# Nanobody design against an ACT domain protein

Target, an ACT domain-containing protein from Pelorhabdus rhamnosifermentans: MKEQLCMIVENQPNVLLRVFRLLARYGLNVDSLSVISTPDRRLLEITLIAEEESVNQQLVKMLHKLIEVVEVKLTGNQVFQKI

Starting nanobody (VHH): EVQLQASGGGLVQAGGSLRLSCAASGRTSNLLLTAWFRQAPGKEREFVTAIGLSDGWTSYTDSVKGRFTISRDNAKNTVYLEMNSLKPEDTAVYYCATGRTVSKYKPYDESKYEYWGQGTQVTVSS

Co-folded model of the target and the binder:
């Protein structure tokens, strides 16, 4: 079963490195990953799809604790196509 | 599908205490945030408090800070609201709501909450 994780993140230097370091620590087998900036470039919208069992409450907890992470959403019943 | 059951309301004198419960059932594993809202007769529904289900992060509206405490028991899929030093202006129907989004800035935004309980009445007499 696949899970979709969406994040809204402040677009600060090295923020993607910090986010991806956490994702790597939890060993996600990522099927897809997109990063799209908002028009004003203040925020990044990060969407990833991975195996449901690898996306858990502990990962969400750690991501939400990052100062740049504004919002975390789990949408496992939706299918998104990349642009 | 998620169902919420809010309970624990009642009639209490000013200065009294109540404990509300919000029990979740169904597909609860992806729930990230639970909140309490309240609606007094003739008024718009307003945010009271929220708790992050993964990290225990909390937010309170100013009028209840120091008097209300939100907590969670993830093993029971239940969120509690301890209400102390109750005032007549706390009289309302209290609704719990939950969803698969946690946000640091706008926990009061009702659109973040996908599932809503039926509410429980709290009446505080003077």
């Amino acid at each position: 079963m696949k899970e979709q994780l969406c994040m809204i993140v402040e677009n600060q230097p090295n923020v993607l490195l910090r986010v991806f370091r956490l994702l790597a620590r939890y060993g996600l087998n990522v099927d897809s990953l997109s990063v799209i900036s908002t028009p004003d470039r203040r925020l990044l919208e990060i969407t990833l799809i991975a195996e449901e069992e690898s996306v858990n409450q502990q990962l969400v907890k750690m991501l939400h604790k990052l100062i740049e992470v504004v919002e975390v959403k789990l949408t496992g019943n939706q299918v998104f196509q990349k642009i | 599908e998620v169902q919420l059951q809010a309970s624990g309301g009642g009639l209490v004198q000013a200065g009294g205490s109540l404990r509300l419960s919000c029990a979740a059932s169904g597909r609860t594993s992806n729930l990230l945030l639970t909140a309490w809202f309240r609606q007094a007769p003739g008024k718009e529904r307003e945010f009271v408090t929220a708790i992050g289900l993964s990290d225990g992060w909390t937010s309170y509206t100013d009028s209840v800070k120091g008097r209300f405490t939100i907590s969670r028991d993830n093993a029971k899929n239940t969120v509690y609201l301890e209400m102390n030093s109750l005032k007549p202006e706390d009289t309302a129907v209290y609704y719990c709501a939950t969803g698969r989004t946690v946000s640091k800035y706008k926990p009061y935004d009702e659109s973040k909450y996908e599932y809503w309980g039926q509410g429980t009445q709290v009446t505080v007499s003077s």

The site spans a helical face of the target (Q57, V60, K61, H64), the following loop, and the strand from V70 to G76. The binder's CDR3 runs along that strand, CDR2 meets the helix, and CDR1 touches both. Positions are numbered sequentially along each chain, without an antibody scheme.

Every structure and binding outcome here is computed, and none is measured. Each step changes the incumbent, the best design so far, and is compared with it.

## Step 1: Position 32

The first swap is L to I at position 32, where the CDR1 leucine rests against target V60 and L74. Predicted affinity falls, and L32 stays. The variant has no reliable pose. Isoleucine is similarly hydrophobic but branches nearer the backbone, so shape probably matters here.

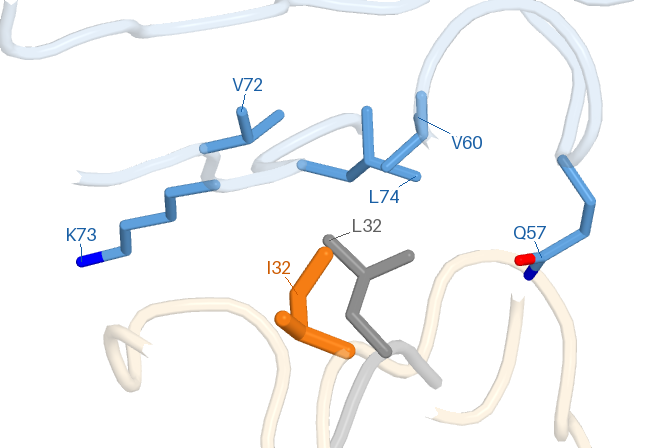
L to I at position 32, overlaid on the incumbent's pose near target V60 and L74, with the old side chain gray, the new one orange and target residues blue. Dashes in these pictures mark polar contacts in a single prediction; a bond that most other predictions lack is treated as absent in the text.

## Step 2: Position 112

K112 in CDR3 forms a salt bridge with target E71. Swapping K to W at position 112 gives a predicted loss, so the lysine is kept. The complex cannot be modelled with confidence, but tryptophan has no charge to offer E71, which may explain the result.

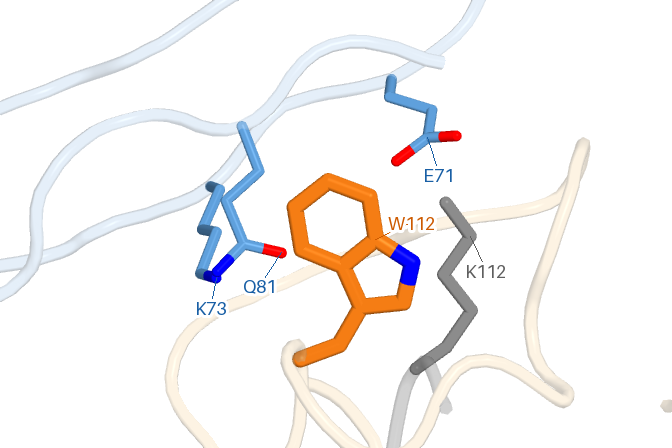
K to W at position 112, with target E71, K73 and Q81.

## Step 3: Position 54

This step swaps S to E at position 54, a CDR2 residue lying against target Q57 and K61. The variant scores below the incumbent and is dropped. Its placement is uncertain. Glutamate could in principle pair with K61, but there may be too little room beside the helix.

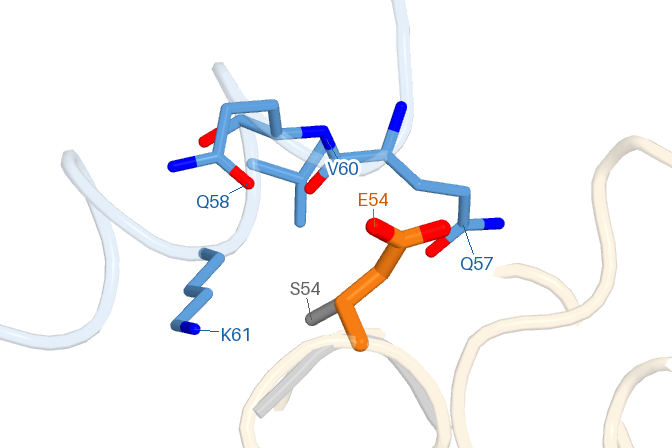
S to E at position 54, overlaid on the incumbent's pose beside target Q57 and K61.

## Step 4: Position 27

R27 in CDR1 has no lasting contact with the target. The swap of R to S at position 27 is predicted to be tolerated, with no gain, and the incumbent stands. Serine makes no stable contact either, suggesting that this position contributes little.

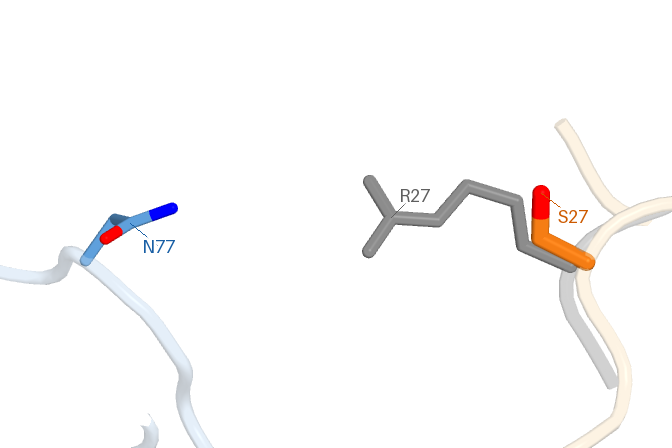
R to S at position 27, with target N77.

## Step 5: Position 105

Next is Y to R at position 105, where the CDR3 tyrosine leans on target V70. The variant is predicted to bind more tightly and becomes the incumbent. R105 still touches V70 and also reaches target E10, forming a salt bridge. The likely benefit is a new charge pair added without giving up the packing.

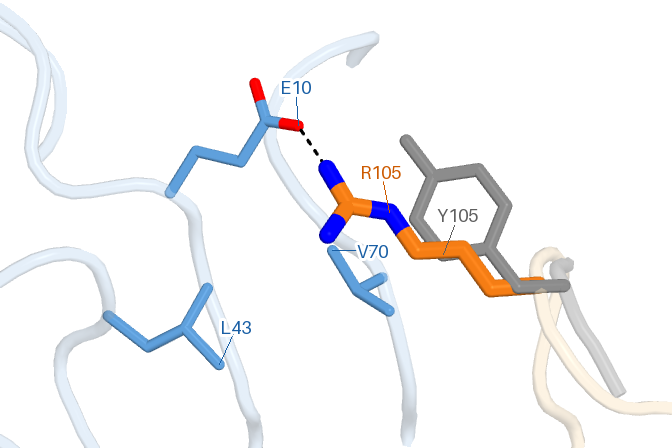
Y to R at position 105, with target E10, L43 and V70.

## Step 6: Positions 31, 54 and 100

The swaps are L to F at position 31, S to M at position 54 and R to S at position 100. In the incumbent, L31 grazes target Q57, S54 touches target K61, and R100 bonds backbone to backbone with target L74. The predicted loss is large, and none is kept. With no dependable pose, the cause cannot be traced to one swap.

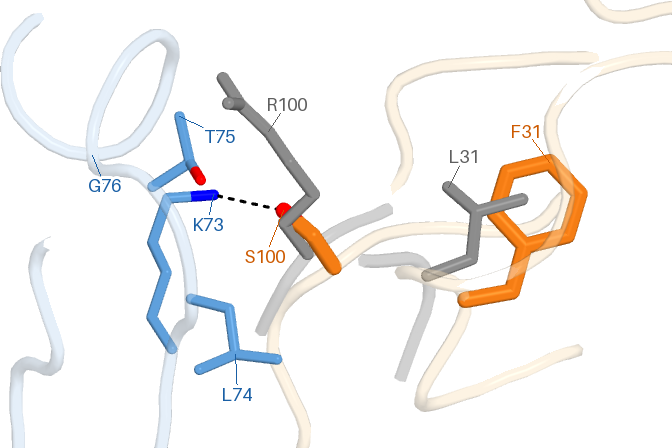
R to S at position 100 and L to F at position 31, with target K73 to G76.

## Step 7: Position 31

Here the only swap is L to I at position 31, where leucine just brushes target Q57. It is predicted to be damaging, so L31 remains. No convincing pose emerges, and so light a contact does not explain the loss. Leucine may instead help shape CDR1.

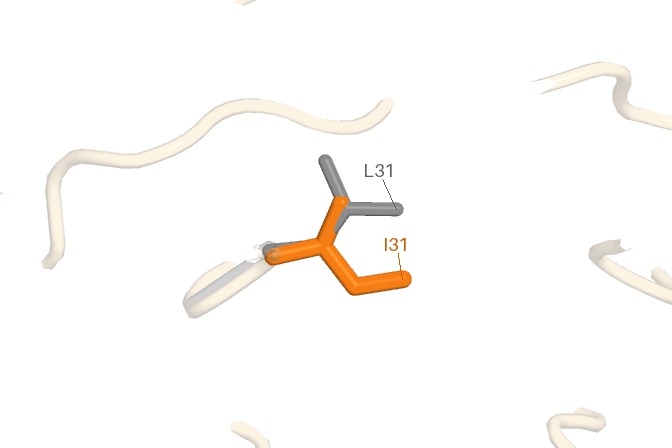
L to I at position 31, with no target residue close enough to be drawn.

## Step 8: Position 100

R100 pairs its backbone with that of target L74. With R to K at position 100, predicted affinity is about level, and the incumbent is retained. K100 keeps the same bond, as expected for a main-chain contact. Elsewhere, binder S54 gains a hydrogen bond to target Q57, with no evident benefit.

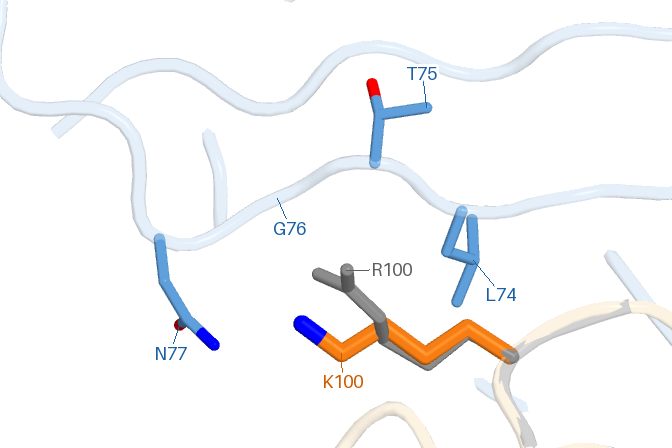
R to K at position 100, with target L74 to N77.

## Step 9: Positions 31, 55 and 102

This step combines L to F at position 31, D to E at position 55 and V to T at position 102. L31 skims target Q57, while D55 touches target K61 and hydrogen-bonds to H64. V102 nestles against target H64 and V72, sharing a backbone bond with the latter.

The variant scores far below the incumbent and is discarded. Its binding mode is unresolved. Threonine's hydroxyl may suit the valine's packing site poorly, but the other swaps could equally be responsible.

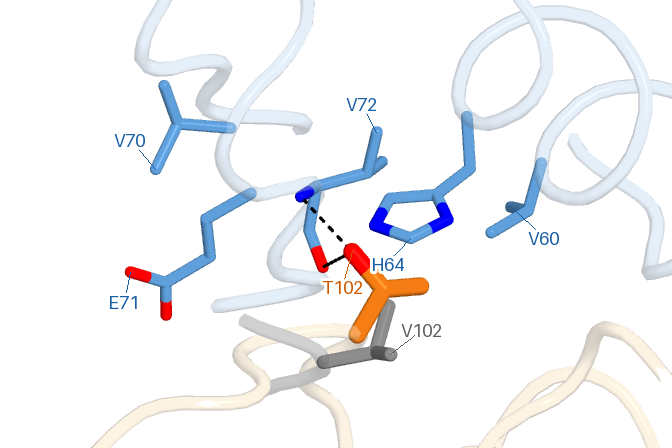
V to T at position 102, with target V60, H64 and V70 to V72.

## Step 10: Positions 31, 100 and 103

The swaps are L to P at position 31, R to K at position 100 and S to N at position 103. The old residues respectively graze target Q57, bond to the target L74 backbone and rest on target E71. Predicted affinity falls sharply, and the incumbent holds. There is no trustworthy pose. Since K100 alone is tolerated, suspicion falls on the asparagine or on the proline, which restricts the backbone.

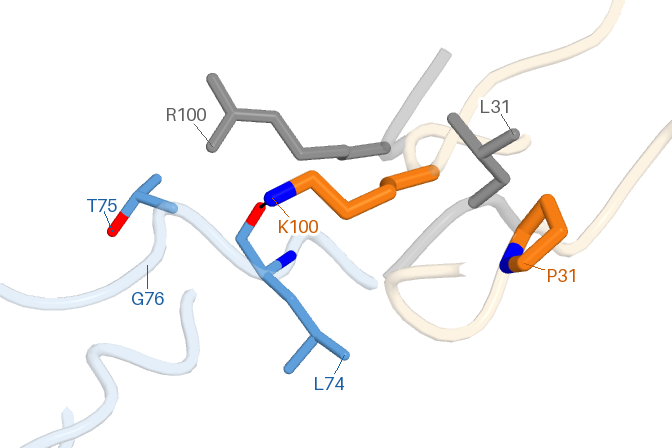
R to K at position 100 and L to P at position 31, with target L74 to G76.

## Step 11: Position 30

N30 in CDR1 hydrogen-bonds to target E3 and touches L74. Swapping N to S at position 30 scores about even with the incumbent and is not adopted. The shorter serine loses the E3 bond and only brushes target Q57 and L74, so that bond appears dispensable.

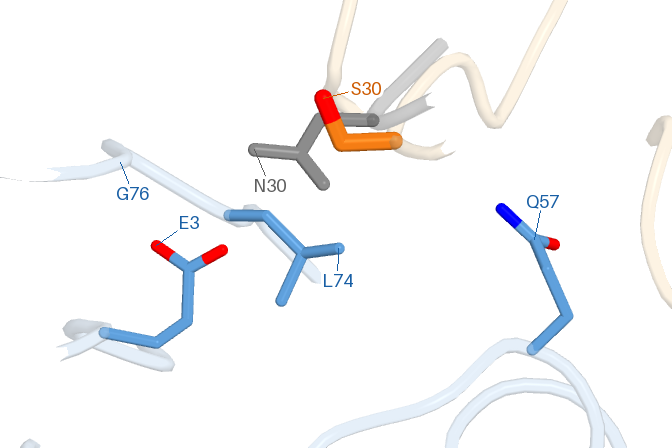
N to S at position 30, with target E3, Q57, L74 and G76.

## Step 12: Positions 29, 102 and 103

This variant has S to Q at position 29, V to H at position 102 and S to I at position 103. S29 has a backbone hydrogen bond with target Q57, V102 sits against target H64 and V72, and S103 meets target E71. The set is predicted to be very damaging and is left behind. No pose is credible. Larger neighbouring side chains might crowd CDR3 off the strand, though no swap is isolated.

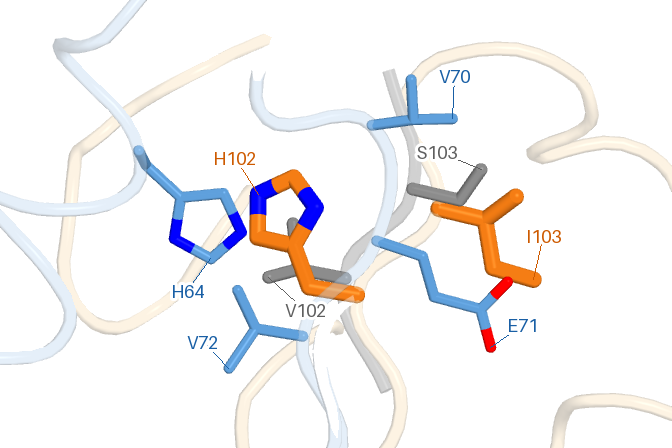
V to H at position 102 and S to I at position 103, with target H64 and V70 to V72.

## Step 13: Positions 31, 101 and 104

The swaps are L to V at position 31, T to N at position 101 and K to T at position 104. L31 lightly touches target Q57, and T101 lies against target E71 and K73. K104 hydrogen-bonds to the backbones of target H64, L66 and V69, and its own backbone pairs with target V70.

The variant is predicted to bind much more weakly and is dropped. It cannot be placed reliably. Threonine is probably too short to replace lysine at the helix end, although the other swaps may contribute.

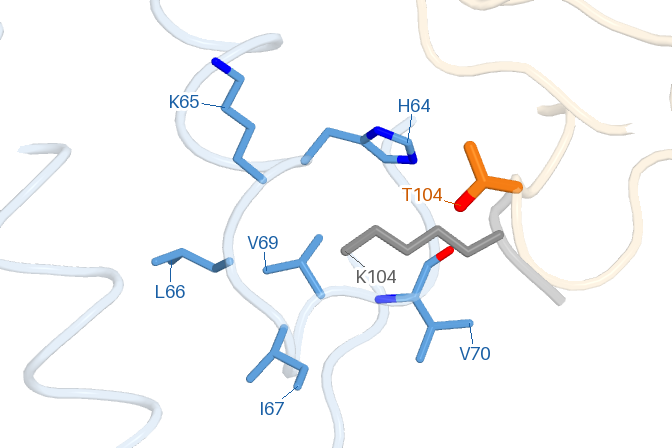
K to T at position 104, overlaid on the incumbent's pose near target H64, L66, V69 and V70.

## Step 14: Positions 32, 54 and 101

Here L to M at position 32 joins S to Y at position 54 and T to D at position 101. L32 contacts target V60, V72 and L74, S54 contacts target K61, and T101 contacts target E71 and K73. A large predicted loss leaves the incumbent in place. The pose is uncertain, so altered hydrophobic fit, crowding at the helix and repulsion from E71 all remain possible.

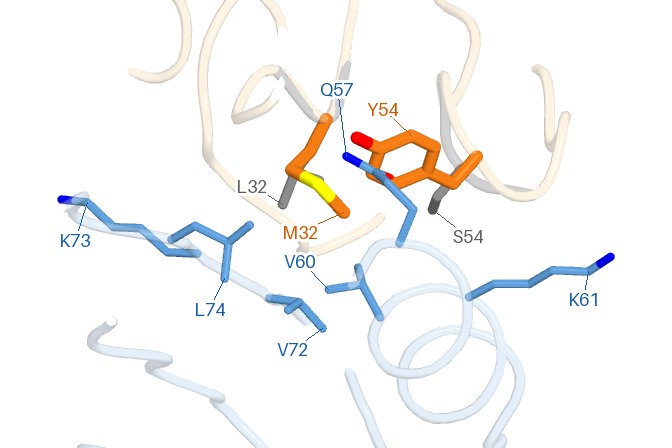
L to M at position 32 and S to Y at position 54, overlaid on the incumbent's pose near target V60, K61, V72 and L74.

## Step 15: Positions 33, 57 and 103

The swaps are L to Q at position 33, W to S at position 57 and S to T at position 103. L33 has no persistent target contact, the binder's W57 rests on target H64, and S103 touches target E71. Predicted affinity rises substantially, and all three swaps enter the incumbent.

Q33 stays clear of the target, S57 only grazes H64, and T103 adds a hydrogen bond to E71 while still resting against it. That bond may help, as may removing bulk beside H64, but no swap can be credited alone.

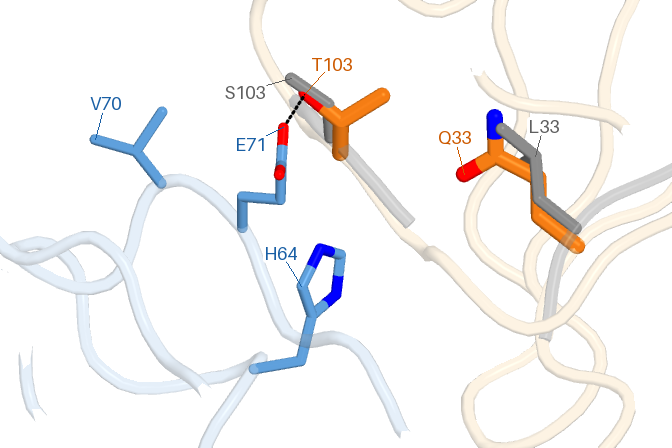
S to T at position 103 and L to Q at position 33, with target H64, V70 and E71.

## Step 16: Position 32

L32 sits against target V60, V72 and L74. Swapping L to F at position 32 scores well below the incumbent, so leucine is retained. F32 touches target Q57, V60 and L74 but not V72, and binder R100 loses a hydrogen bond to the target T75 backbone. The ring seems to fit badly, which, as with isoleucine, suggests that hydrophobicity alone is insufficient.

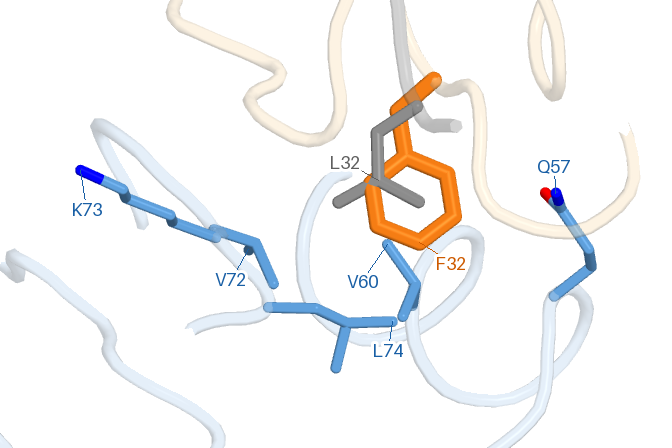
L to F at position 32, with target Q57, V60, V72 and L74.

## Step 17: Position 29

The swap is S to R at position 29, where serine has a backbone hydrogen bond with target Q57. Predicted affinity is essentially unchanged, and S29 stays. Arginine keeps that bond and adds one to the target V55 backbone, perhaps too exposed to count for much.

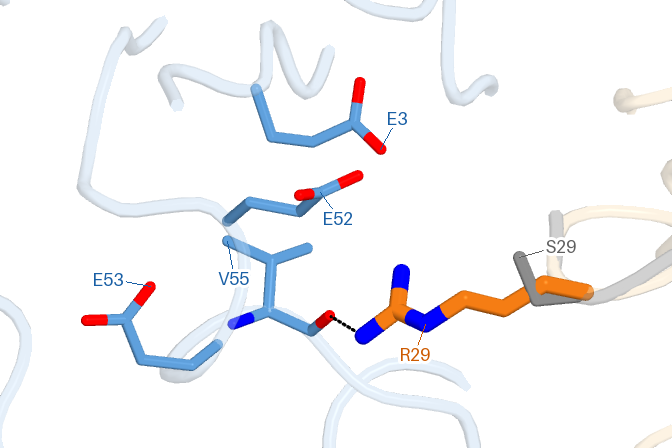
S to R at position 29, with target E3, E52, E53 and V55.

## Step 18: Positions 29, 54 and 55

This step swaps S to K at position 29, S to R at position 54 and D to I at position 55. The old residues respectively bond to target Q57, touch target K61 and hydrogen-bond to target H64. The predicted loss is steep, and the incumbent stands. No firm pose is found. Positive charge near K61 and loss of the H64 bond are plausible causes, but cannot be separated.

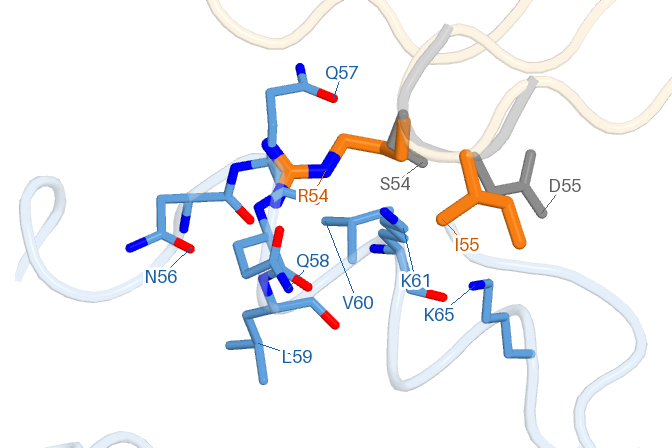
D to I at position 55 and S to R at position 54, overlaid on the incumbent's pose near target Q57, V60, K61 and K65.

## The final design

The best design overall comes from step 15 and carries Q33, S57, T103 and R105. It is predicted to bind far more tightly than the start, with moderate confidence in the modelled interface.

Final sequence: EVQLQASGGGLVQAGGSLRLSCAASGRTSNLLQTAWFRQAPGKEREFVTAIGLSDGSTSYTDSVKGRFTISRDNAKNTVYLEMNSLKPEDTAVYYCATGRTVTKRKPYDESKYEYWGQGTQVTVSS

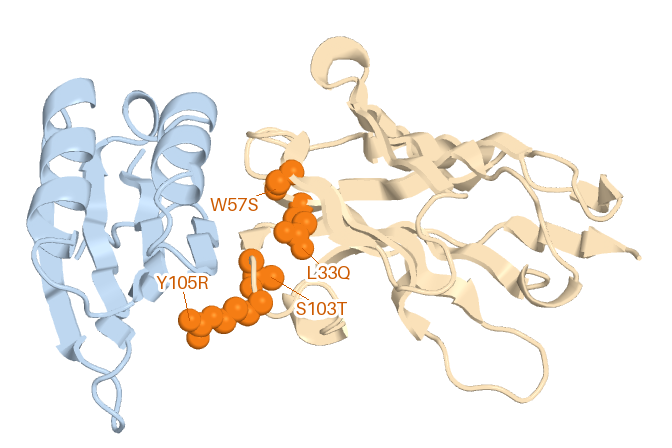
The final complex, with the target pale blue, the binder pale orange and side chains that differ from the start as orange spheres.

## What this target wants

The predictions favor a CDR3 that pairs its backbone with target L74, V72 and V70 through binder positions 100, 102 and 104. Long, positive side chains suit the nearby acids: binder R105 for target E10, and binder K112 for target E71. Binder T101, V102 and K104 also make close contacts, and D55 bonds to target H64, though these positions are varied only in combinations. Threonine at 103 is favored together with Q33 and S57.

In CDR1, the predictions favor leucine at 32, against target V60, V72 and L74, and leucine at 31 despite its light contact. Binder position 54 appears best kept small. Positions 27, 29, 30 and 100 each tolerate the single swap tried, without gain. The changes to avoid are isoleucine at 31 or 32, phenylalanine at 32, glutamate at 54, and trading the charge at 112 for an aromatic ring.